Mutations in a nanobody against the enterocin A immunity protein

The target is the enterocin A immunity protein from Enterococcaceae, which protects its host against the bacteriocin enterocin A.

Target sequence: MKDIKILKTQYQILLDNLIHYGDKSNIPQIQTIKYILNLLDSNPDMTQIKTMNESLYPPRGGLGEFYVWDDDYDKRIDLNEPIDKAKSITWEILMKD

Starting nanobody (VHH) sequence: EVQLVESGGGLVQAGGSLRLSCAASGSISEILAMGWYRQAPGKQRVVVASITIGGAPTYSNSVKGRFTISRDNAKNTVYLQMNSLKPEDTAVYYCWLKDEYFDDYWGQGTQVTVSS

Folding the sequences together gives this model.
Amino acid sequence: MKDIKILKTQYQILLDNLIHYGDKSNIPQIQTIKYILNLLDSNPDMTQIKTMNESLYPPRGGLGEFYVWDDDYDKRIDLNEPIDKAKSITWEILMKD
Amino acid sequence: EVQLVESGGGLVQAGGSLRLSCAASGSISEILAMGWYRQAPGKQRVVVASITIGGAPTYSNSVKGRFTISRDNAKNTVYLQMNSLKPEDTAVYYCWLKDEYFDDYWGQGTQVTVSS
């Protein structure tokens, strides 16, 4: 219950940032996250969600290389902190089981 | 084919308010985001505010705290409530839409003029 609520919040953060700051190469991650959010709202299968989460981090591209650049150092930190936390929190929850 | 129809622009005194609206119609697949850009005379078109399909807003620093973006998903309509207007907000405001293929669509623009 609590983990599902946290996962929904963190995946929504990732989705919104990919939409705001990403490009066409991020469409696969956007589609996968939308599907994960739908599963979390209906009948969550944590094994399926873990597998889908892993697919967000291909060897090249994907969330592993997603970073928001800004010339202003403080603004750059502020933009990327929630993204980095969302990546970490989702991974921690899905790997503990 | 996507059509964006803006309304709500006009002339207003400094400190006043306006509400812009923009309705999207036509053959629209999935909308990822909608928003507003503006272009002042002699300047480049710049983002004012945007909102995602999940309802997450983003604002430029110059309008944060004064402008509010909102979206009616059922009507494919985006709104911009502009409060505490300043002369520097004078510009043509363009409705903008990003679809699921990351393609951008633009409205014809509506003039907002803020007198001192």

The site is mostly helical and includes target Gln12, Asp16, Ile19, His20 and Tyr21, the loop residues Gly22 and Asp23, then Lys24, Ile27, Ile30 and Lys34. The binder's CDR2 lies against target Asp16 and His20, CDR1 reaches Ile19 and Lys34, and CDR3 covers the loop and adjoining helix.

All structures and binding effects here are computed predictions rather than measurements. Numbering is sequential along each chain, not by an antibody scheme. Mutations are always in the binder, and each mutant is built on and compared with the template, the best design so far.

1. The mutation is serine in place of Gly54, a CDR2 residue that only grazes target Gln12 and Asp16. Predicted binding is improved, and this mutant becomes the template. Ser54 hydrogen bonds to both residues, probably supplying a polar partner that glycine, with no side chain, cannot offer.

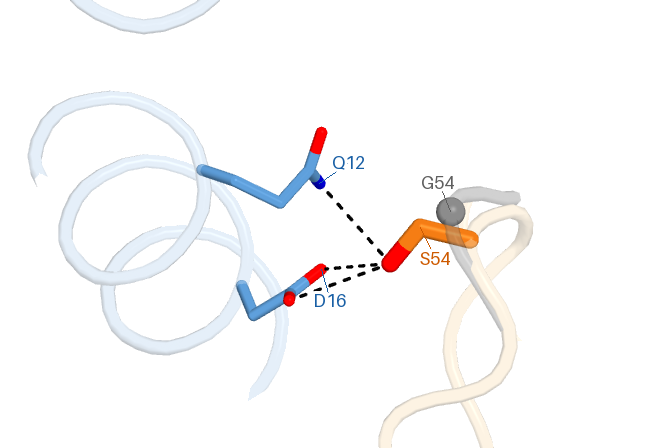
Serine in place of Gly54 beside target Gln12 and Asp16, with the old residue gray, the new one orange and target residues blue. Only one of the repeated predictions is pictured each time, with dashes for its possible hydrogen bonds; only those that persist from model to model count as bonds in the text.

2. Aspartate in place of Ser54 changes the residue now bonded to target Gln12 and Asp16. The calculation strongly disfavors it. Asp54 has no stable contact, and binder Thr52 loses its hydrogen bond and packing with target Asp16. Repulsion between the two carboxylates is the likely cause.

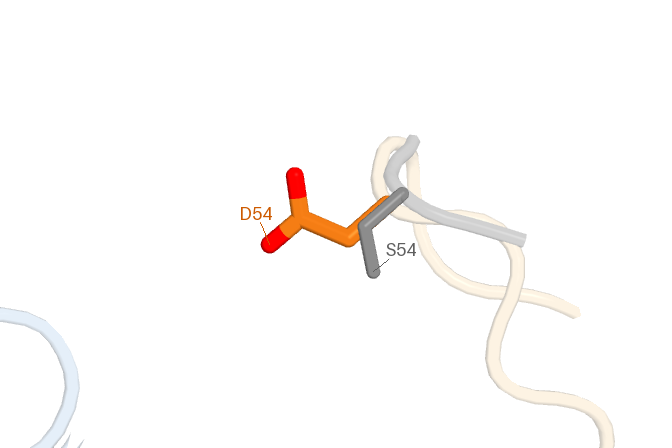
Aspartate in place of Ser54, with the old binder laid onto the new pose.

3. This mutant has alanine in place of Thr52 in CDR2 and arginine in place of Tyr101 in CDR3. Thr52 hydrogen bonds to target Asp16 and rests against Asp16, Ile19 and His20, while Tyr101 brushes target Lys24 and Ile27. Predicted binding is reduced. Both new residues make only marginal contact, and binder Ser54 loses its bond to target Gln12, although binder Thr58 gains one to target Tyr21. Losing the Thr52 contacts is a plausible cause, but the mutations are not separated.

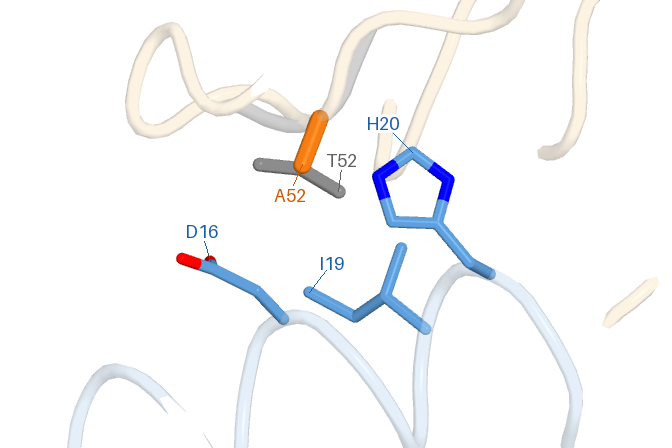
Alanine in place of Thr52, with target Asp16, Ile19 and His20.

4. In CDR2, lysine in place of Ser50 accompanies isoleucine in place of Thr58. Ser50 hydrogen bonds to target His20, and Thr58 lies against the same residue. The pair is predicted to be advantageous and joins the template. Lys50 bonds to the backbone of target His20, while Ile58 keeps the packing. Lysine's reach and isoleucine's greater nonpolar surface could both contribute.

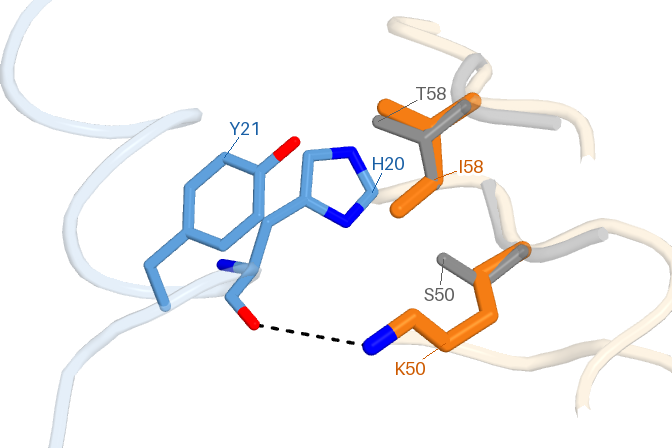
Lysine in place of Ser50 and isoleucine in place of Thr58, with target His20 and Tyr21.

5. Valine in place of Ser54 alters the hydrogen-bonding partner of target Gln12 and Asp16. Predicted binding is greatly reduced. Val54 packs against target Leu15 and Asp16 but makes neither bond. Binder Ala56 loses its contacts with target Asp16 and His20, and binder Lys98 its bond to the target Ile19 backbone. A branched, nonpolar side chain seems to suit this polar spot poorly and to unsettle the wider interface.

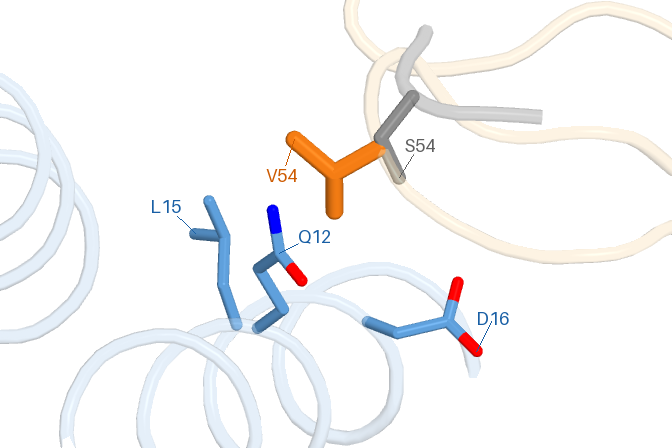
Valine in place of Ser54, with target Gln12, Leu15 and Asp16.

6. The mutant combines aspartate in place of Glu30 in CDR1, arginine in place of Ser54 and leucine in place of Ile58. On the target, the old residues respectively form a salt bridge with Lys34, bond to Gln12 and Asp16, and rest against His20. The combination is disfavored by the calculation. Arg54 bonds to target Gln12 and forms a salt bridge with Asp16, and Leu58 contacts target His20 and Tyr21, but Asp30 has no lasting contact. Aspartate may be too short to reach target Lys34, though no single mutation can be blamed.

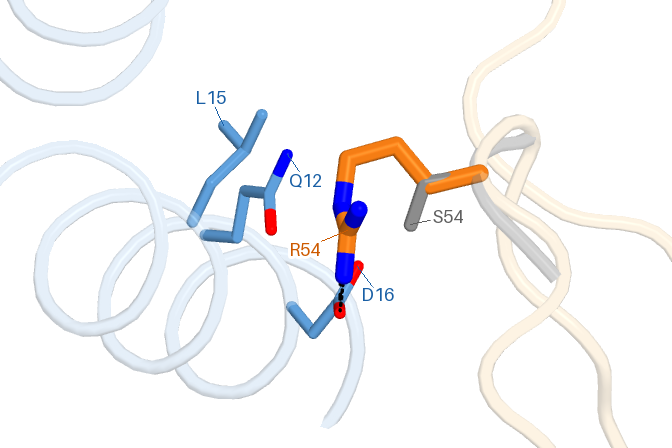
Arginine in place of Ser54, with target Gln12, Leu15 and Asp16.

7. Alanine in place of Pro57 in CDR2 comes with serine in place of Tyr101. The proline skims target His20, and the tyrosine target Lys24 and Ile27. Predicted binding is essentially unchanged, so the template stays. The new contacts are equally faint, suggesting that neither side chain contributes much.

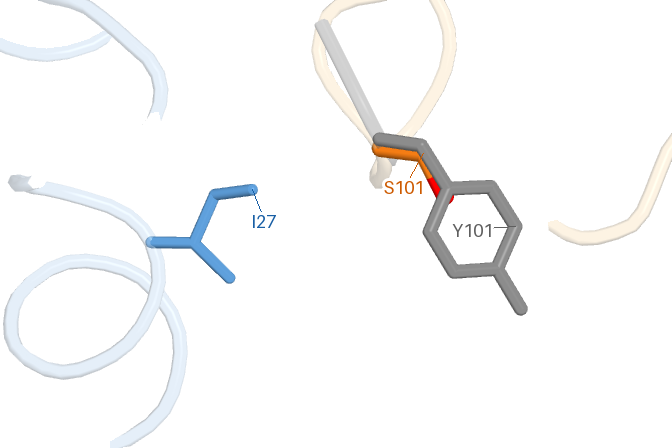
Serine in place of Tyr101, with target Ile27.

8. Serine in place of Ala56 changes a CDR2 residue that sits against target Asp16 and bonds through its own backbone to target His20. It is predicted to be tolerated, without gain, and is not kept. Both contacts persist, probably because serine is also small and the bond needs no particular side chain.

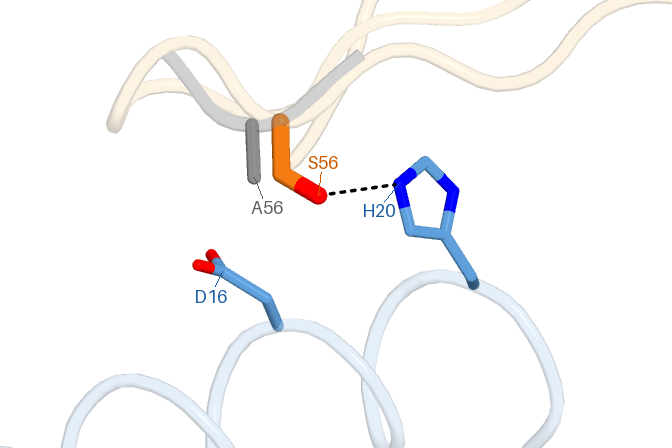
Serine in place of Ala56, with target Asp16 and His20.

9. Alanine in place of Pro57, which lightly touches target His20, now appears alone. The calculation shows no real preference, and proline stays. Ala57 makes the same slight contact, so the proline ring appears dispensable.

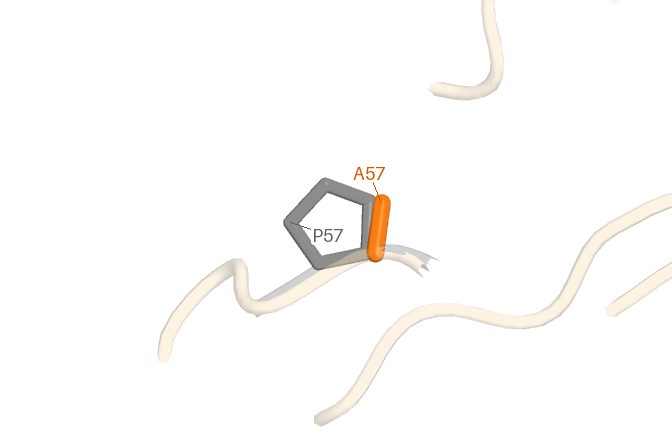
Alanine in place of Pro57.

10. The mutation is tryptophan in place of Glu100, a CDR3 residue in glancing contact with target Ile27. It is predicted to be damaging. Trp100 lies against target Ile27, Ile30 and Gln31, and this added packing does not explain the result.

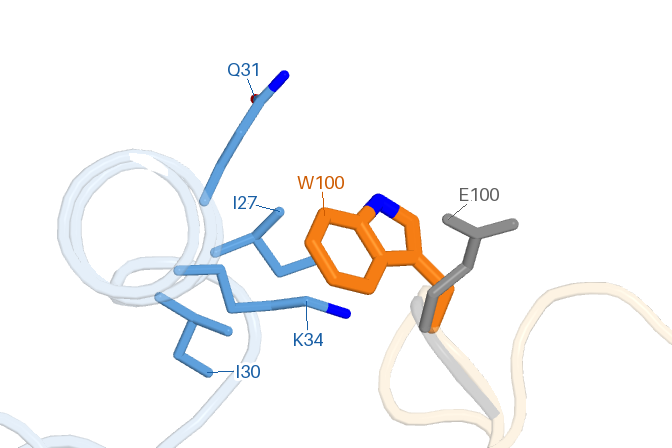
Tryptophan in place of Glu100, with target Ile27, Ile30, Gln31 and Lys34.

11. Proline in place of Ser29 alters a CDR1 position with no consistent target contact. Predicted binding is about the same, and the template is retained. Pro29 also stays clear of the target, which probably accounts for this.

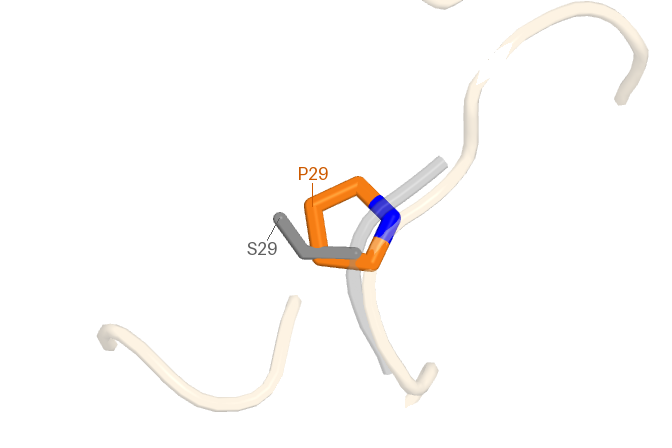
Proline in place of Ser29.

12. This mutant carries proline in place of Ser29, threonine in place of Ile53 in CDR2 and serine in place of Tyr101. Of the old residues, only Tyr101 reaches the target, grazing Lys24 and Ile27. The set is favored by the calculation, and all three enter the template. Their contacts are unchanged and offer no explanation. Thr53 is the only one absent from earlier neutral mutants, but it is not tested alone, so the gain may need the combination.

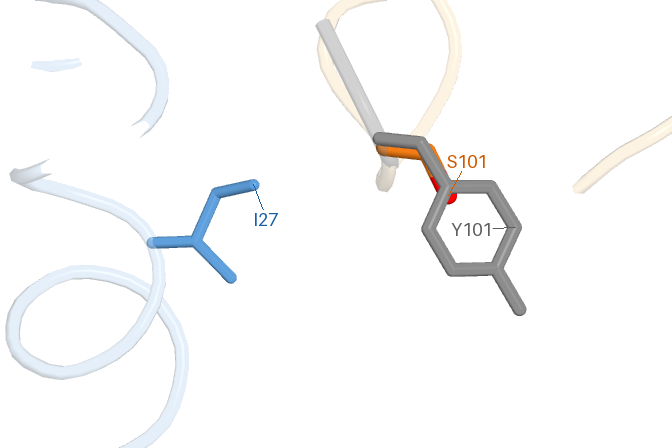
Serine in place of Tyr101, shown beside target Ile27.

13. Methionine in place of Ala33 enlarges a CDR1 residue that just brushes target Ile19. Predicted binding is reduced. Met33 packs against target Ile19 and His20, but binder Lys98 and Lys50 lose their bonds to those residues' backbones. The added bulk probably crowds the lysines away.

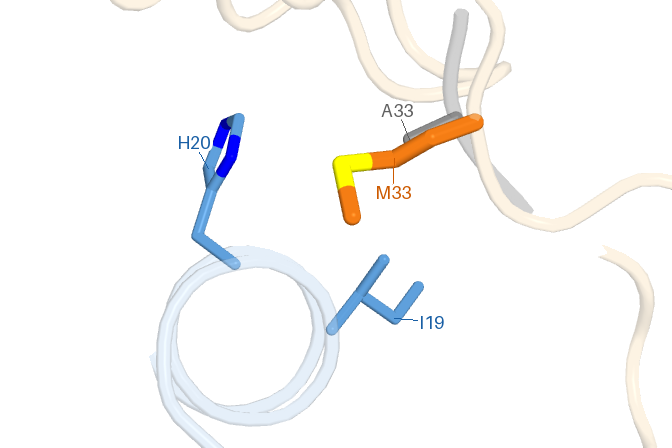
Methionine in place of Ala33, with target Ile19 and His20.

14. Leucine in place of Lys50 changes the residue bonded to the target His20 backbone. The mutation is predicted to be severely damaging. Leu50 rests against that histidine, but its side chain cannot hydrogen bond. Since serine and lysine both bond here, the position appears to need a polar group.

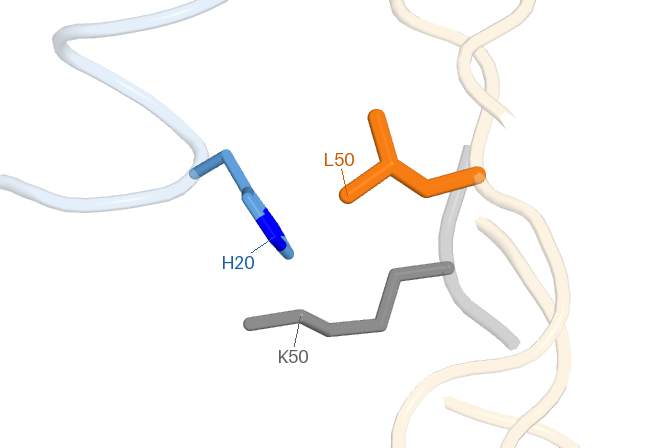
Leucine in place of Lys50, with target His20.

15. The mutations are histidine in place of Leu32 in CDR1, histidine in place of Ile51 in CDR2 and alanine in place of Ser54. Leu32 packs against target Ile19, Ile51 skims target His20, and Ser54 bonds to target Gln12 and Asp16. The calculation strongly disfavors this mutant. No reliable bound arrangement emerges, so new contacts cannot be assigned. Losing the serine hydroxyl or either nonpolar side chain could contribute.

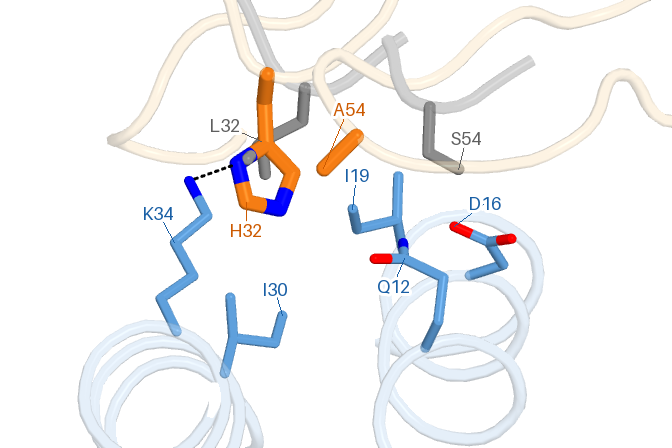
Histidine in place of Leu32 and alanine in place of Ser54, with target Gln12, Asp16, Ile19, Ile30 and Lys34.

16. Tyrosine in place of Phe102 adds a hydroxyl to the CDR3 ring nestled against target Gly22, Asp23, Lys24, Ile27 and Ile30. Predicted binding is reduced. Tyr102 keeps that packing and bonds to the backbone of target Leu18, Ile19 and Gly22, while binder Lys98 loses its bond to target Ile19. The hydroxyl may compete with the lysine, and burying it may cost more than its bonds return.

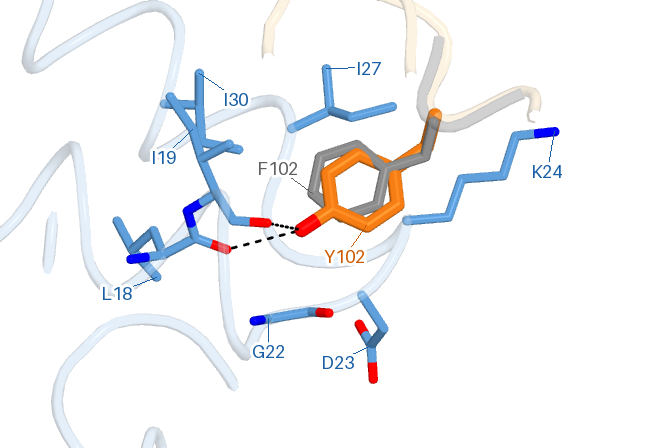
Tyrosine in place of Phe102, with target Leu18, Ile19, Gly22, Asp23, Lys24, Ile27 and Ile30.

The best design is mutant 12, which differs from the start by Pro29, Lys50, Thr53, Ser54, Ile58 and Ser101. Its predicted binding is greatly improved over the start, and its interface is modelled with confidence.

Final sequence: EVQLVESGGGLVQAGGSLRLSCAASGSIPEILAMGWYRQAPGKQRVVVAKITTSGAPIYSNSVKGRFTISRDNAKNTVYLQMNSLKPEDTAVYYCWLKDESFDDYWGQGTQVTVSS

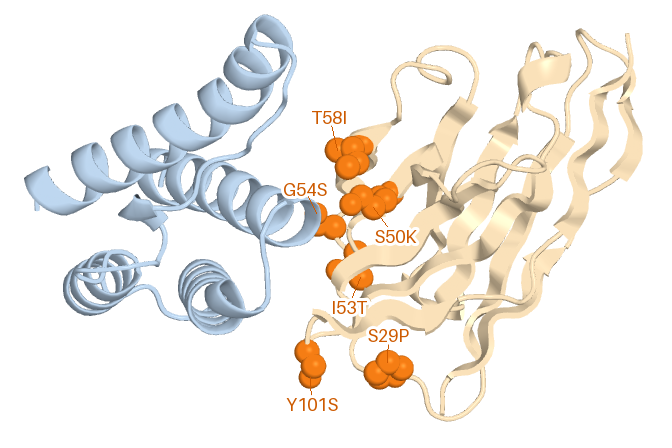
The final complex, with the target pale blue, the binder pale orange and side chains that differ from the start as orange spheres.

Against this target, the predictions favor a CDR2 rich in hydrogen bonds: a small hydroxyl side chain at binder position 54 for target Gln12 and Asp16, a donor such as Lys50 for the target His20 backbone, and probably Thr52 for target Asp16. Binder Leu32, Ile58 and Phe102 provide nonpolar packing, with phenylalanine preferred to tyrosine. The favored designs also keep binder Lys98 bonded to the target Ile19 backbone, and salt bridges from binder Glu30 and Asp103 to target Lys34 and Lys24, respectively.

Binder positions 29, 56, 57 and 101 accept some variation. The predictions disfavor acidic or branched nonpolar residues at 54, leucine at 50, methionine at 33 and tryptophan at 100. Overall, they favor preserving the existing hydrogen bonds over adding contact at their expense.